Client: My target is a peptidylprolyl isomerase from Metakinetoplastina: MSRNDCVMMDKIIEGDGKTIPRQGSIVTLDYVGYLPDGRKFDSTIERGKPFVFRVGCGEVIKGWDEGIVQMSKGERSRLTMPPSLAFGSTGFPGIIPPNTVIVFEVTLLDVV

The starting antibody Fv, numbered sequentially along each chain, is: VH: QVQLVQSGAEVKKPGASVKVSCKASGYLGKHDSMHWVRQAPGQGLEWMGRIIIPLDLTKYAPRLQDRVTMTRDTSTSTVYMELSSLRSEDTAVYYCARLVETEDIDSFVWGQGTTVTVSS VL: DVVMTQSPLSLPVTLGQPASISCKSSQSLVNSAGNTYLNWFQQRPGQSPRRLIYKVSNRDSGVPDRFSGSGSGTDFTLKISRVEAEDVGVYYCMQTFHVLSTFGQGTRLEIK

What does the site look like?

Consultant: The structures are models, and every binding effect is computed from them rather than measured. Heavy CDR-H2 sits against a largely aromatic target patch that includes F51, F87, F92 and F104. Heavy CDR-H1 reaches target V60 and I61, while the light chain meets the target loop carrying P93, G94 and P98.

Client: Light F97, in CDR-L3, shares a backbone-to-backbone hydrogen bond with target G94. Does F97A damage the interface?

Consultant: No, it is predicted to benefit binding, and this variant becomes the current lead. Alanine only grazes target G94. Heavy K59 and E101 gain contact with target I95 and P93 respectively, while heavy E103 stops resting on target S89. Removing the ring may let neighboring loops settle differently.

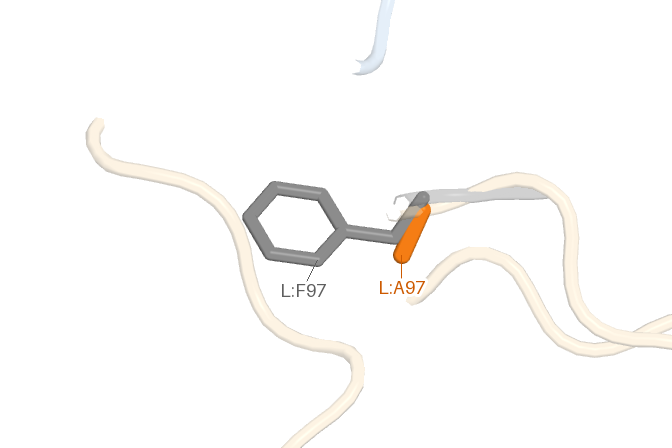
Light F97A, with the old side chain gray and the new orange; target residues, blue in close-ups, are too distant to appear here. These views use one predicted model apiece and draw its polar contacts as dashes; the description keeps to bonds found in a majority of the models.

Client: In CDR-H2, heavy L55 touches target F87 and F104, and its backbone bonds to target Y31 and R47. Heavy L57 lies against target D42 and R47. Is L55V/L57H an improvement?

Consultant: No, a large predicted regression, with no reliable placement on the target. Valine may fall short of the aromatic rings, but either replacement could be responsible.

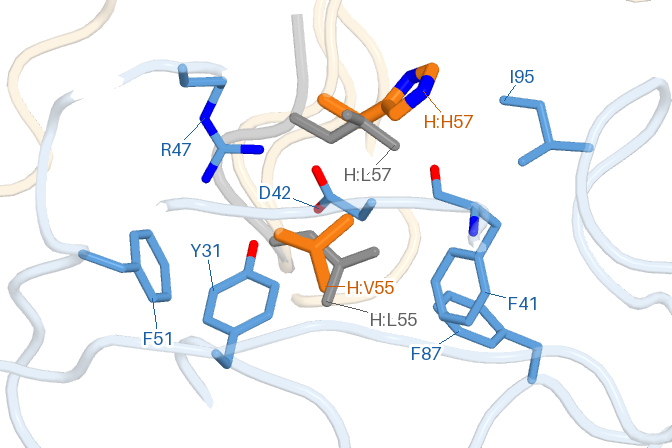
Heavy L55V/L57H among target Y31, D42, R47 and F87.

Client: Take heavy L57V alone, at that contact with target D42 and R47. Stronger or weaker?

Consultant: Weaker, in the prediction. Valine keeps target D42 but loses R47, suggesting that leucine's reach matters.

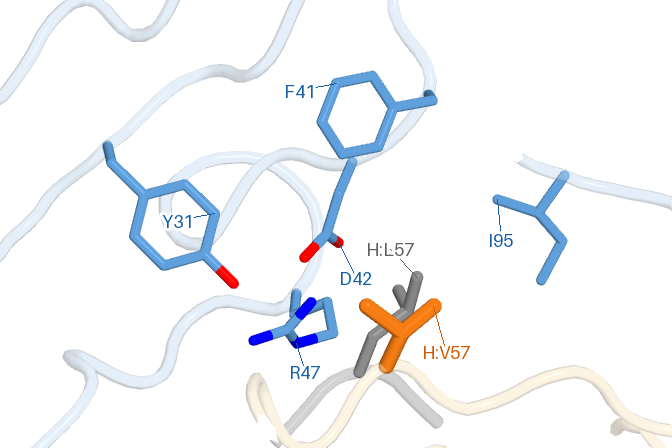
Heavy L57V beside target D42, R47 and I95.

Client: Heavy L28, in CDR-H1, has no consistent target contact. Does L28I harm the interface?

Consultant: No, binding is expected to hold. Isoleucine makes no consistent contact either, although heavy Y27 gains a hydrogen bond to the target G58 backbone. The replacement is not kept.

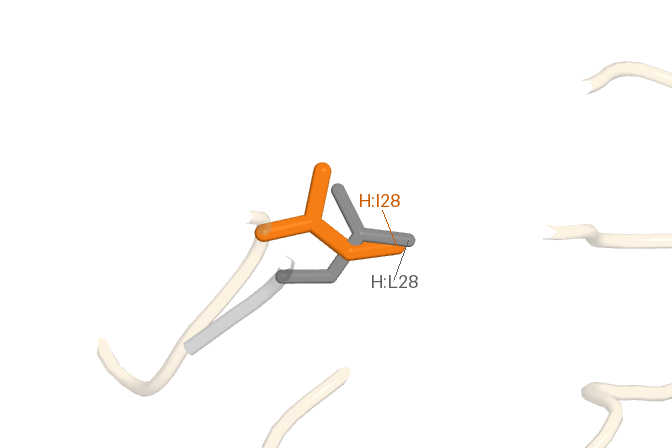
Heavy L28I, with no target residue near enough to draw.

Client: Heavy S33, in CDR-H1, touches target F92. Heavy D56, in CDR-H2, meets target F51 and bonds through its backbone to target R47. Does S33F/D56I improve binding?

Consultant: No, predicted binding falls sharply, and no dependable complex emerges. Phenylalanine might crowd target F92, or branched isoleucine might distort CDR-H2.

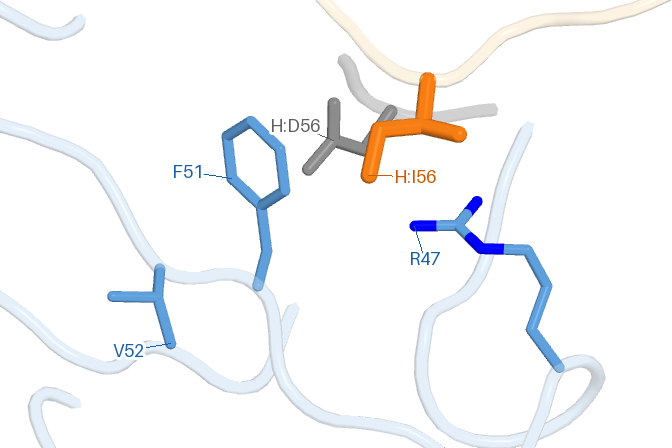
Heavy D56I near target R47, F51 and V52.

Client: Heavy P54, in CDR-H2, rests on target F87 and shares target F92 with heavy S33. Which word fits S33K/P54Y: stronger or weaker?

Consultant: Much weaker, as modelled, with the placement uncertain. Both replacements add bulk where space may be tight, and losing proline could loosen the loop.

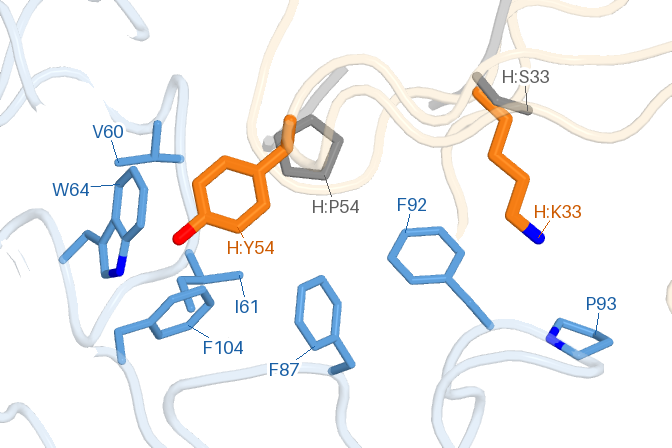
Heavy S33K/P54Y with target W64, F87, F92 and F104.

Client: Heavy M34, in CDR-H1, has no lasting target contact, while heavy E101, in CDR-H3, touches target P93. Can you tell me whether M34F/E101Q damages the interface?

Consultant: It is predicted to help instead, and both replacements join the current lead. Heavy F34 stays off the target, and heavy Q101 keeps target P93. Gains elsewhere include heavy R50 against target F92 and a hydrogen bond from heavy R72 to the target V52 backbone. A neutral amide may suit nonpolar proline better, or phenylalanine may brace its loop; their contributions cannot be separated.

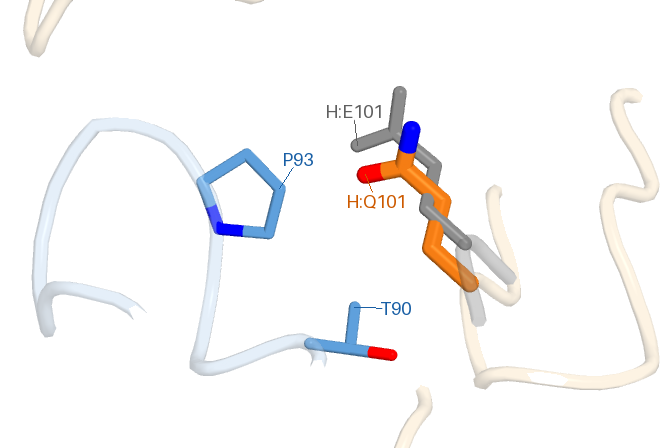
Heavy E101Q beside target T90 and P93.

Client: In CDR-H2, heavy I52 contacts target F92 and I95. Heavy D56 now has a salt bridge to target K49 besides its earlier contacts. Is I52L/D56G an improvement?

Consultant: No, a steep computed regression, without a trustworthy pose. Leucine's different branching may fit poorly, or glycine may make the loop too flexible.

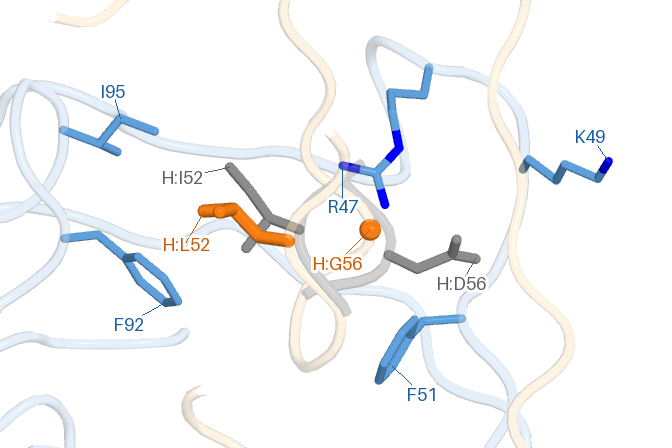
Heavy I52L/D56G with target K49, F51, F92 and I95.

Client: Heavy L57 still meets target D42 and R47, and light Y37, in CDR-L1, lies on target P93. Stronger or weaker with heavy L57E/light Y37L?

Consultant: Far weaker, by prediction, and the new contacts are unresolved. Glutamate could repel target D42, while leucine gives up an aromatic face suited to proline.

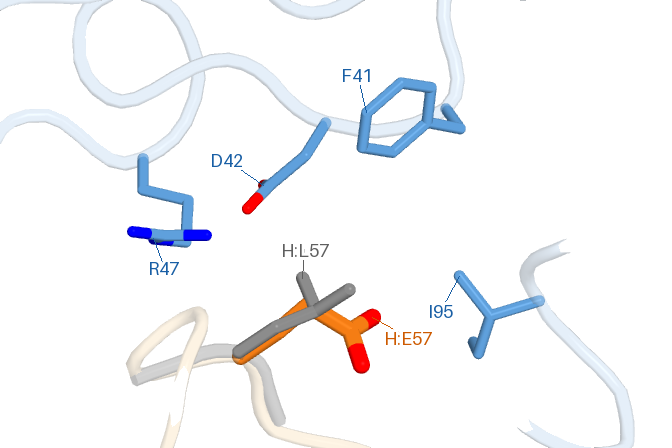
Heavy L57E near target F41, D42 and R47.

Client: In CDR-H1, heavy K30 leans on target V60 and I61, and heavy H31 brushes target F92. Does K30P/H31G damage the interface?

Consultant: Yes, modelled binding suffers badly, leaving no convincing arrangement. Proline restricts the backbone and glycine frees it, so the loop may change shape.

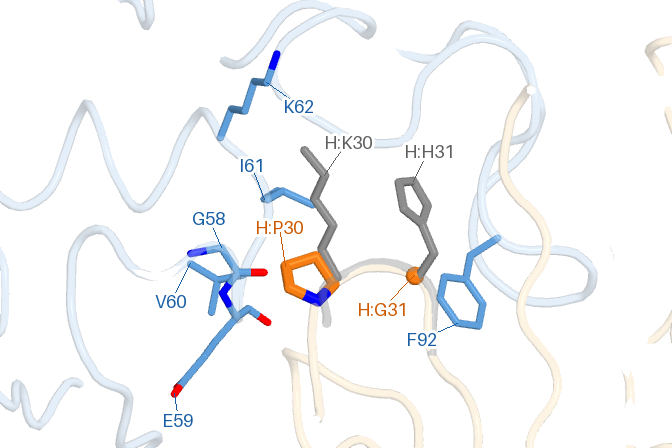
Heavy K30P/H31G, overlaid on the earlier design's pose, near target V60, I61 and F92.

Client: Heavy L57G removes the side chain lying against target D42 and R47. Does that represent an improvement?

Consultant: No, a predicted regression. Glycine only skims those residues and target Y31. Despite some new contacts nearby, hydrogen bonds from heavy R50 to target P93 and heavy L55 to target R47 disappear. Leucine probably helps seat the whole loop.

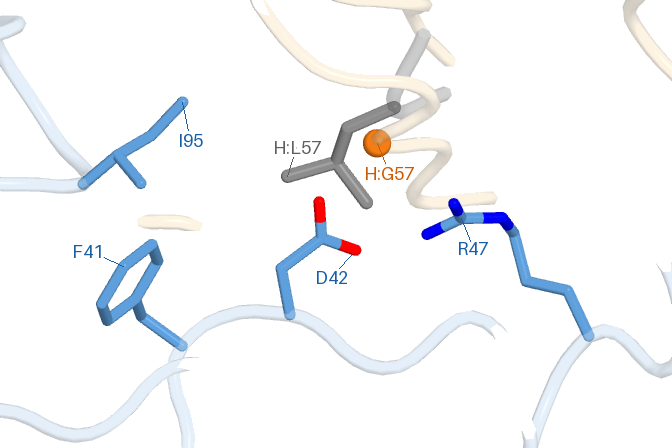
Heavy L57G beside target D42, R47 and I95.

Client: Heavy K30 contacts target V60 and I61, while light N31, in CDR-L1, touches target P98. Is heavy K30P/light N31D stronger or weaker?

Consultant: Stronger, as computed, making this the current lead. Both new residues keep those contacts, and heavy R50 leaves target F92, so the contacts do not explain the gain. Proline is tolerated here, which suggests that the earlier K30P/H31G setback came from glycine or that pairing.

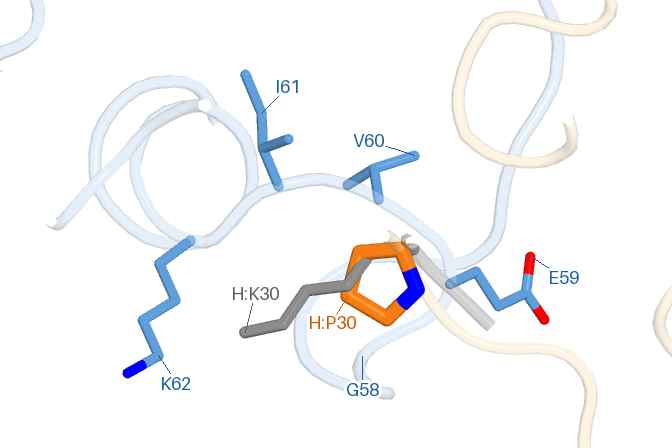
Heavy K30P beside target E59, V60 and I61.

Client: Heavy H31 now grazes target A86, F87 and F92; heavy T58, in CDR-H2, has no regular target contact. Does H31R/T58A hurt the interface?

Consultant: No, predicted binding holds, and the current lead stays. Arginine hydrogen-bonds to the target backbone at F87 and G91, while alanine remains uninvolved. Heavy E103 gains bonds to target S89 and T90, but heavy L55 loses target F87 and light A97 loses a backbone bond to target G94. These shifts may cancel.

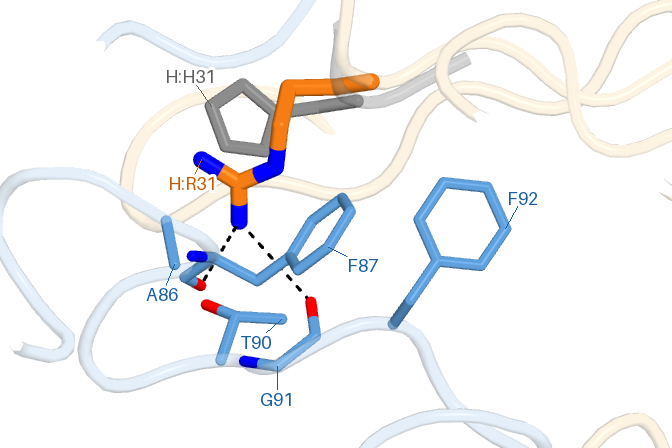
Heavy H31R with target F87, G91 and F92.

Client: Heavy V100, in CDR-H3, also lacks a regular target contact. Does heavy H31R/V100H improve binding?

Consultant: No, it is predicted to be neither better nor worse, so neither replacement is kept. Arginine makes the same backbone bonds and touches target F92; the new histidine finds no steady partner. The cost of stripping water from arginine may offset its bonds.

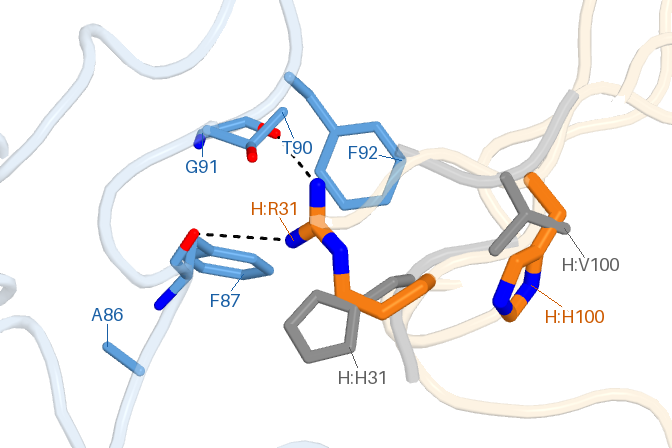
Heavy H31R/V100H with target F87, G91 and F92.

Client: Which design comes out best overall?

Consultant: The one carrying heavy K30P/M34F/E101Q and light N31D/F97A. Its interface is confidently modelled, and its predicted binding is far better than at the start: VH: QVQLVQSGAEVKKPGASVKVSCKASGYLGPHDSFHWVRQAPGQGLEWMGRIIIPLDLTKYAPRLQDRVTMTRDTSTSTVYMELSSLRSEDTAVYYCARLVQTEDIDSFVWGQGTTVTVSS VL: DVVMTQSPLSLPVTLGQPASISCKSSQSLVDSAGNTYLNWFQQRPGQSPRRLIYKVSNRDSGVPDRFSGSGSGTDFTLKISRVEAEDVGVYYCMQTAHVLSTFGQGTRLEIK

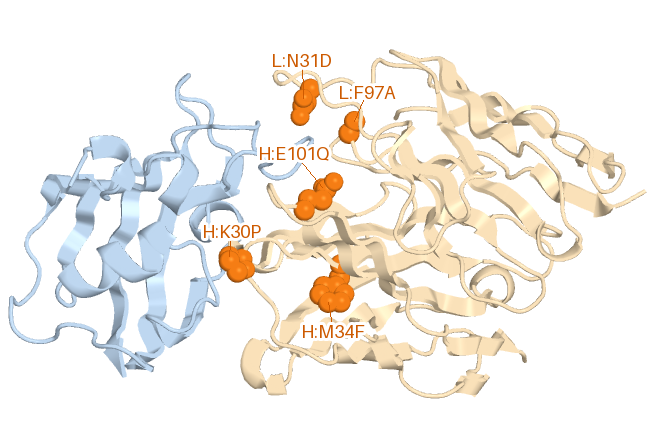
The final complex, target pale blue and binder pale orange, with side chains that differ from the start as orange spheres.

Client: What does this target want from a binder?

Consultant: The predictions favor a closely fitted, mostly nonpolar CDR-H2: heavy I52, P54 and L55 against target F87, F92, I95 and F104, heavy D56 by target F51, and a leucine at heavy 57 spanning target D42 and R47. Around that core, they favor heavy P30 on target V60 and I61, a small residue at light 97, and light Y37 and D31 against target P93 and P98. Among the gains, only light F97A is isolated.

They argue against shortening heavy L57. Less certainly, since the evidence comes from pairs, they disfavor bulk at heavy 33 and 54, glycine at heavy 31 and 56, and an acid facing target D42. Extra hydrogen bonds alone do not ensure better predicted binding.